Mutational analysis of a minibinder against IscA

The target was the Fe-S cluster assembly iron-binding protein IscA from Acidaminobacter.

Target sequence: MKLILSEEVLSFAASKGEKALTVDLFTAGNSCIPVSEPHVHFGPPKDPVHKYDVLEQDGLKIYIFKGADAKKGEIRIHVKRFLGMKSLEAEGLNML

Starting binder sequence: SFFYSLPFPFRQLFYRYPNPEFRRILEERIRRFAREVEEEGGLSDDEIERRFERFKREVAREYREFLSQ

A model of the two together, with the target as the first chain:
């Protein structure tokens, strides 16, 4: 699928000196109702060879969990701000 | 909803402390944290991150106390 990183993501990576980005799947382990959501962070994942697809784009090494399914063939990564805190977020993933 | 407006590090706290009766307490604590950061103003990213780390420890402590009652 196509991966789109916003300019703000690239600036954020540069400001932190980061060379890698991971699109992961977080699953709550102790919930009566199972919850999964995308979790994006800088740096490589644990066990990158077996559980992730790897690509290089925009000067970053990108790891995407195997089985990621994009609704319209695109995964978009952007920066969310909450009261001065920044986090990476993914949109466009089909979670069902 | 308030939950989906939060970035992942805050959403993760709800998964970590899942007791339904604690949920309202956690929401209130996050709102208070946000107000305090906003009212102080001028904080660097590093200072906000350090405050968030302290906040996480305080929430963990409060949850343990909540469960012991």

All structures and binding effects described here were predicted by computation, and none was measured.

1. D45->E, in helix 3 of the binder, was predicted to be beneficial. D45 had only grazed target G84, whereas E45 lightly touched target M85 and K86, and binder F52 lost its contact with M85. The extra methylene may have brought the acid closer to K86, although such faint contacts explained little. This variant became the template, the best design so far and the basis for further mutations.

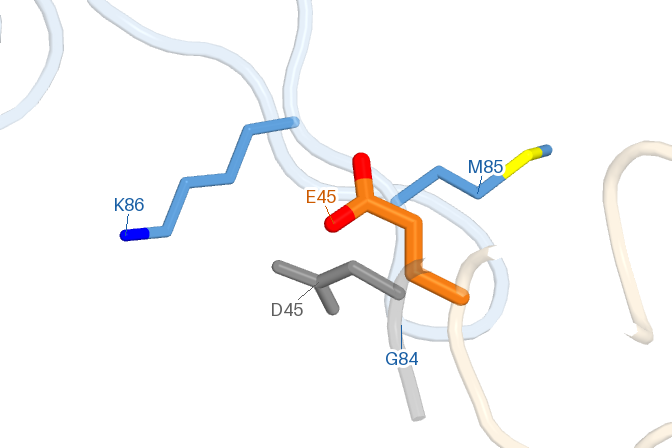
D45->E beside target G84, M85 and K86, with the old side chain in gray, the new one in orange and target residues in blue. Throughout, dashed lines are the polar contacts of just the one model drawn; the discussion ignores those that don't recur across predictions.

2. R11->N with E49->V came out far behind the template in the prediction, and no reliable complex was obtained. In the template, R11 in helix 1 formed salt bridges with target E37 and E89, despite the like charge of target K80 nearby, while E49 in helix 3 only brushed target M85. A short, neutral asparagine cannot form those bridges, which was the likelier cause, though neither mutation was tested alone.

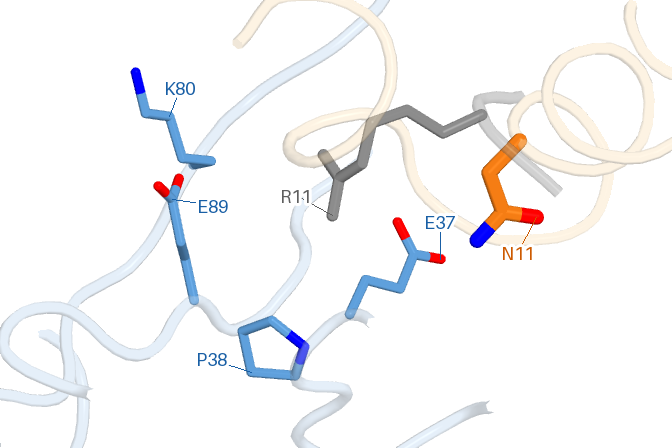
R11->N with target E37, P38, K80 and E89.

3. R16->V was predicted to be neutral. Neither arginine nor valine at this helix 1 position made a lasting contact with the target, and the template was retained.

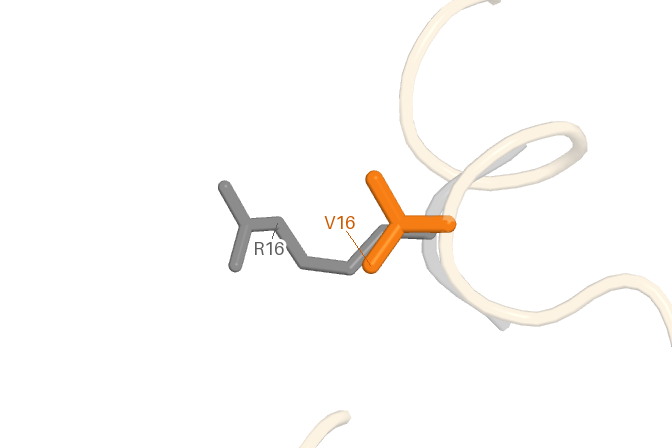
R16->V, with no target residue near enough to be drawn.

4. F8->L with E49->R was expected to give a weaker binder. F8 in helix 1 lay against target F26, E37 and H39. Leucine kept the backbone hydrogen bond to target E89 but packed only against H39, suggesting that it covered this strand surface less well than an aromatic ring. R49 also lost the marginal contact with target M85, so either mutation could have contributed.

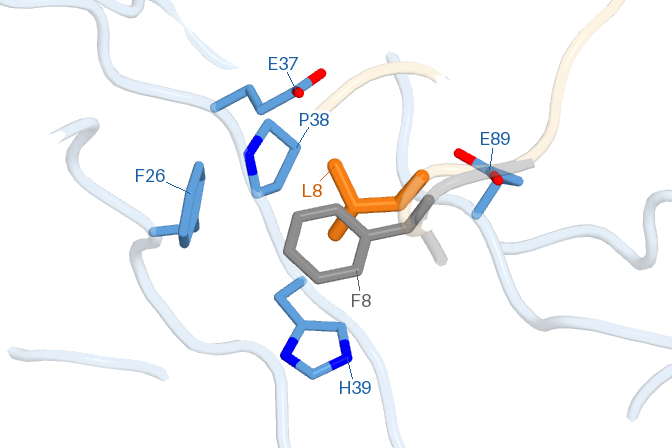
F8->L with target F26, E37, H39 and E89.

5. R16->V with I48->V came out ahead in the prediction, and both mutations entered the template. Position 16 still made no stable target contact, while V48 in helix 3 rested on target M85 as isoleucine had. Binder E45 now also packed against M85 and hydrogen-bonded to the backbone of target K86. Since R16->V alone had been neutral, the gain probably depended on I48->V, whose smaller side chain may have let helix 3 settle closer.

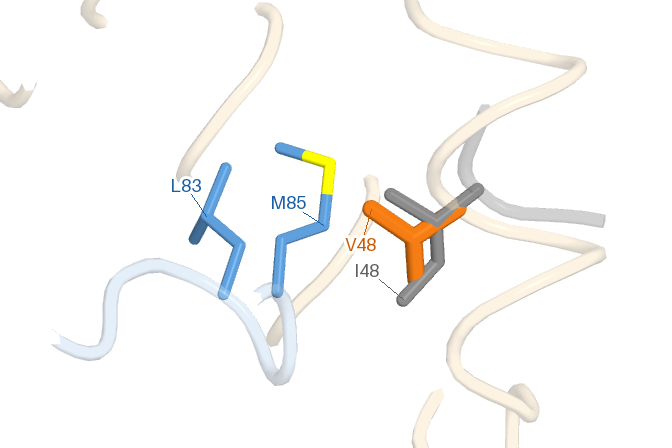
I48->V beside target L83 and M85.

6. With L6->F and V48->M, predicted binding was much weaker. L6, in the binder's N-terminal loop, had made a backbone hydrogen bond to target K80 and packed against target F82, and V48 had contacted target M85. Larger side chains may have crowded either site, but the variant could not be placed reliably enough to tell.

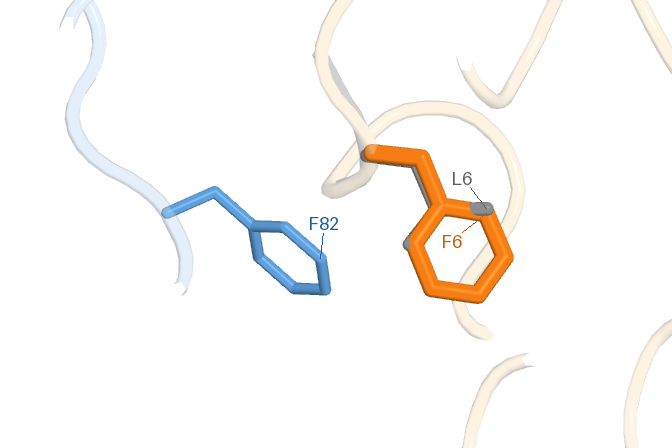
L6->F beside target F82.

7. The combination of S5->V, L6->M and P7->M was predicted to be strongly deleterious, and its binding mode was uncertain. In the template, S5 grazed target K80, L6 hydrogen-bonded to K80 and touched target F82, and P7 lay against both. Proline restricts the backbone, so its loss may have loosened the loop leading into helix 1, although the three effects could not be separated.

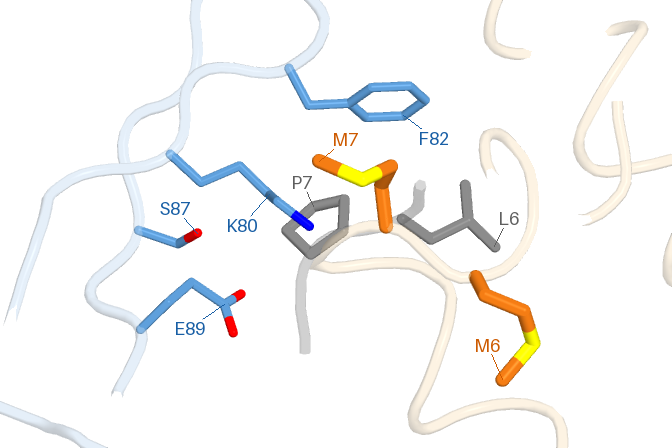
P7->M and L6->M, with the variant laid onto the earlier design's pose, near target K80, F82, S87 and E89.

8. The variant carrying F8->Y, A34->M and E49->R was expected to be a much weaker binder. It added a hydroxyl to the ring that met target F26, E37 and H39, enlarged a helix 2 residue facing target L83, and reversed a charge that now lay against target M85. Without a dependable model of the complex, the cause remained open.

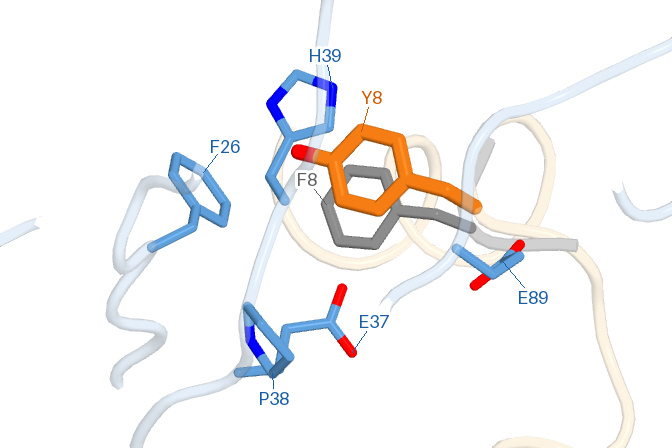
F8->Y with target F26, E37, H39 and E89.

9. Q12->K, A34->E and R64->E together left predicted binding about the same and were not adopted. K12 in helix 1 kept the contact with target F26, and position 64 in helix 3 remained outside the interface. E34 reached target F82 as well as L83, and binder P18 gained a contact with target N30, but these additions brought no net benefit.

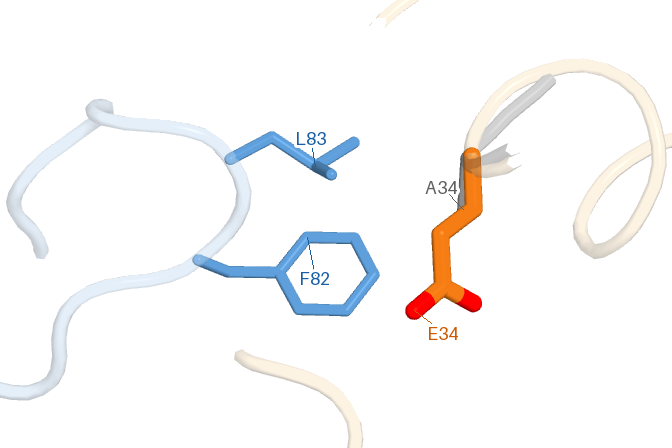
A34->E beside target F82 and L83.

10. The reversion E45->D was predicted to be strongly deleterious. Glutamate had packed against target M85 and hydrogen-bonded to the backbone of target K86, whereas aspartate only skimmed target G84. Binder E49 also lost its contact with M85. Because the charge was unchanged, this single mutation pointed to side-chain reach as the important property.

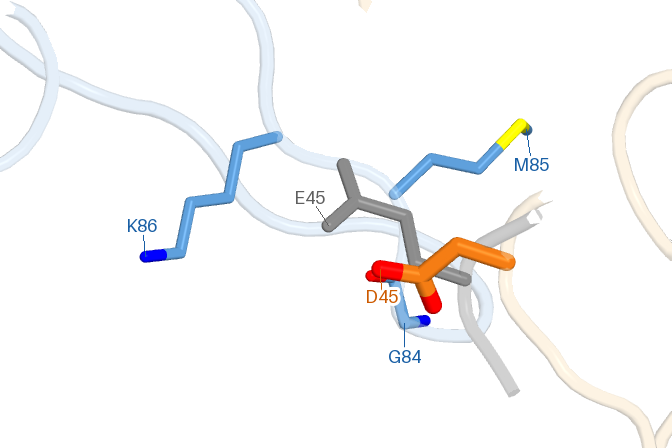
E45->D with target G84, M85 and K86.

11. E49->M with R64->E came out level in the prediction, and the template stood. Methionine lay against target M85 as glutamate had, and position 64 again made no lasting target contact. The contact at position 49 therefore did not appear to require a negative charge.

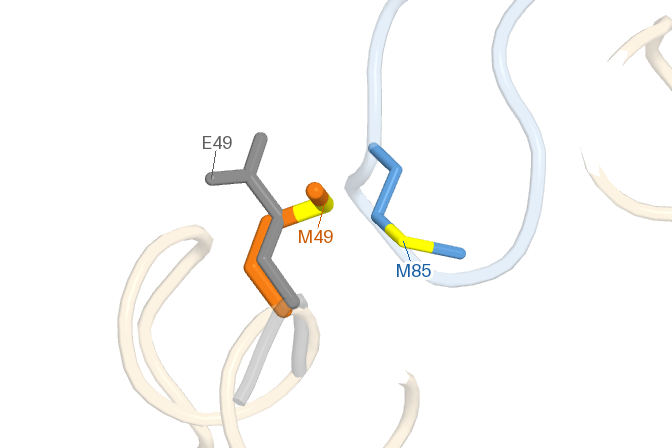
E49->M beside target M85.

12. Predicted binding was much weaker with Y4->K, R11->S and E49->D, and no trustworthy placement emerged. Loop residue Y4 had hydrogen-bonded to target K80 through its backbone, and lysine may have added repulsion there. Serine could not replace the salt bridges from R11 to target E37 and E89, and aspartate shortened a side chain that had touched target M85. As in variant 2, the loss of R11 was a plausible but unisolated cause.

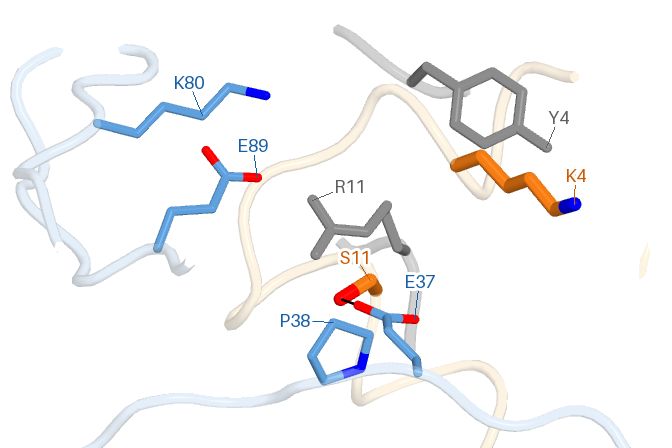
R11->S and Y4->K with target E37, P38, K80 and E89.

13. F2->W, Q12->K and P18->G were jointly predicted to be beneficial, and all three were carried forward. Loop positions 2 and 18 had no stable target contact before or after, and K12 touched target F26 as glutamine had. The contacts did not explain the gain, and no single mutation could be credited.

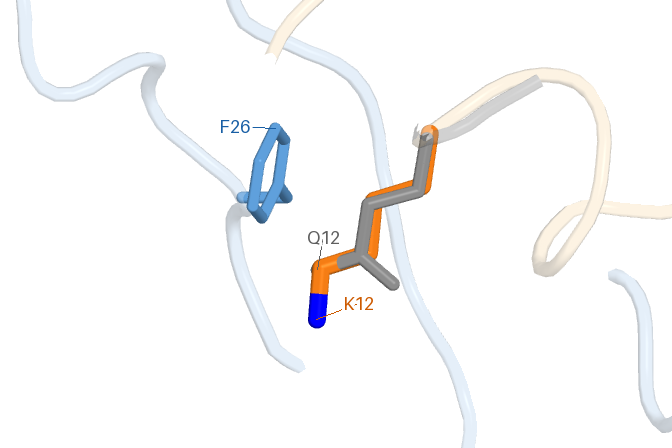
Q12->K beside target F26.

14. P7->A with E38->A fell far behind the new template in the prediction. P7 had packed against target K80 and F82, whereas A7 met target M85, suggesting a shifted binding mode. In helix 2, A38 lost the contact that binder E38 had made with target L83. Either a more flexible loop or the lost packing could have been responsible.

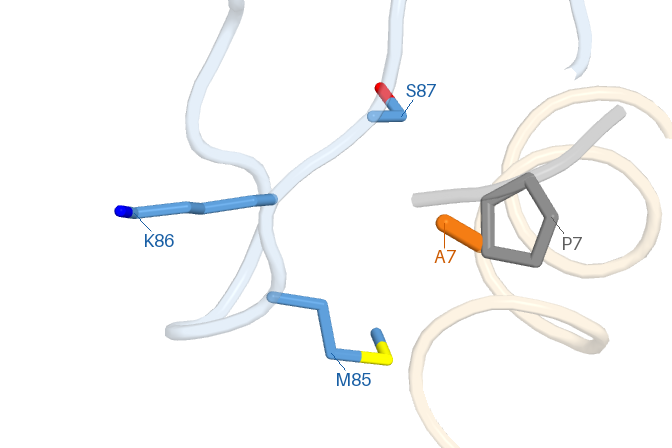
P7->A, with the old binder laid onto the new pose, near target M85, K86 and S87.

15. V37->Y with E45->Q was predicted to be deleterious. Y37 in helix 2 kept the contact with target L83 and added packing and a hydrogen bond at the backbone of target G84. However, Q45 lost the packing against target M85 and the bond to target K86, only grazing target F12, G84 and K86. Binder E38 and E49 also lost their contacts with L83 and M85, respectively. These losses apparently outweighed the new tyrosine contacts, though either mutation could have caused them.

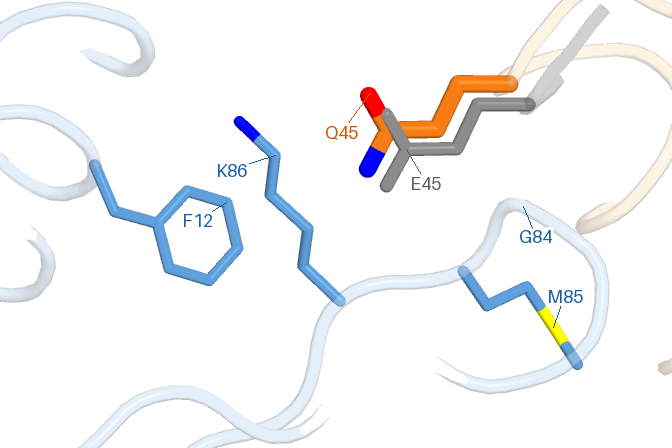
E45->Q with target F12, G84, M85 and K86.

16. F8->W with Y15->K was expected to yield a weaker binder. W8 retained the contacts of phenylalanine. Y15 in helix 1 had packed against target F26 and E37 and hydrogen-bonded to E37. Lysine kept that packing, reached target A28 and I33, hydrogen-bonded to the backbone of target P34 and formed a salt bridge with E37. The contacts thus did not account for the result, which might have reflected the cost of desolvating lysine or accommodating tryptophan.

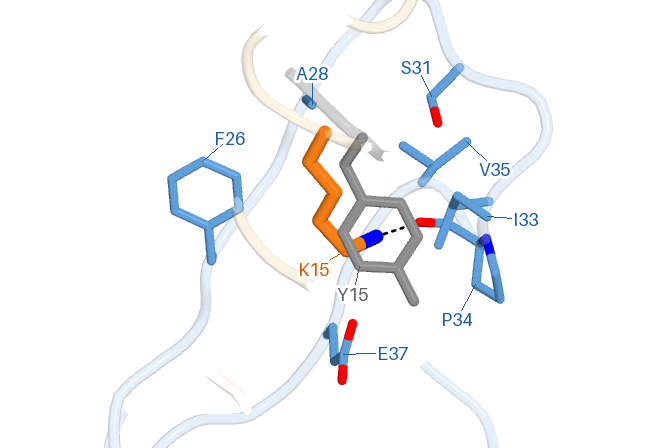
Y15->K with target F26, A28, I33, P34 and E37.

17. Y4->N, S5->K and F8->L together came out far behind in the prediction. N4 preserved the backbone hydrogen bond to target K80, and K5 brushed that residue as serine had, now with a like charge. L8 kept its contacts with target E37, H39 and E89 but lost target F26. The same loss in variant 4 supported a role for the aromatic ring, although the loop mutations may have added to the penalty.

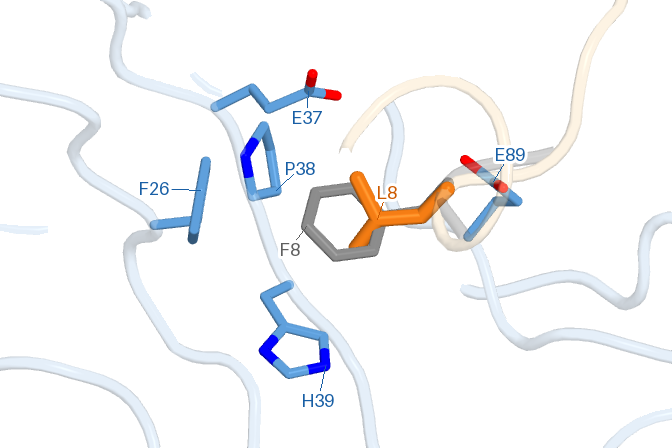
F8->L with target F26, E37, P38, H39 and E89.

The best design overall was variant 13, which carried D45->E, R16->V, I48->V, F2->W, Q12->K and P18->G. Its predicted binding was much stronger than that of the starting design, and its interface was modelled with confidence.

Final binder sequence: SWFYSLPFPFRKLFYVYGNPEFRRILEERIRRFAREVEEEGGLSEDEVERRFERFKREVAREYREFLSQ

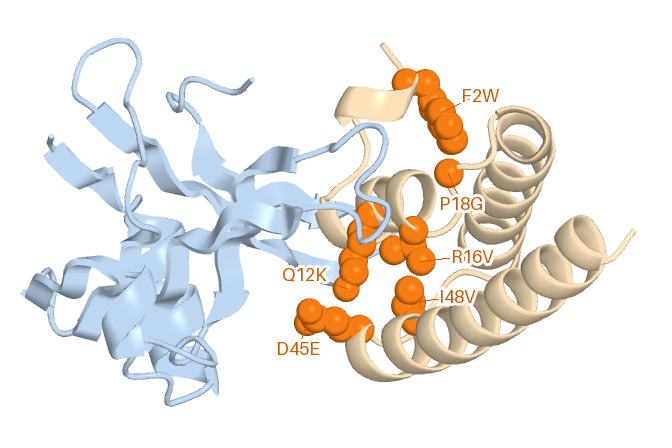
The final complex, with the target in pale blue, the binder in pale orange and side chains that differ from the start as orange spheres.

On the target's strands, the predictions favored a binder helix with phenylalanine at position 8 against target F26, E37 and H39, arginine at 11 bridging target E37 and E89, and tyrosine at 15 against F26 and E37. In the preceding loop, they favored backbone hydrogen bonds from positions 4 and 6 to target K80, with leucine at 6 and proline at 7 against target F82. These preferences were inferred from variants with several mutations.

Around the target's hydrophobic F82 to M85 turn, the favored design placed F10 against F82 and M85, helix 2 residues F33, A34, V37 and E38 against L83, and helix 3 residues E45, V48 and E49 against M85. The clearest preference was for glutamate at binder position 45, long enough to reach the backbone of target K86, followed by a compact valine at 48. Binder positions 12, 16, 34, 49 and 64 tolerated at least one substitution. The predictions argued against shortening E45 and, less directly, against replacing binder P7, F8 or R11, enlarging residues 6 and 48, or treating extra contacts as sufficient evidence of improvement.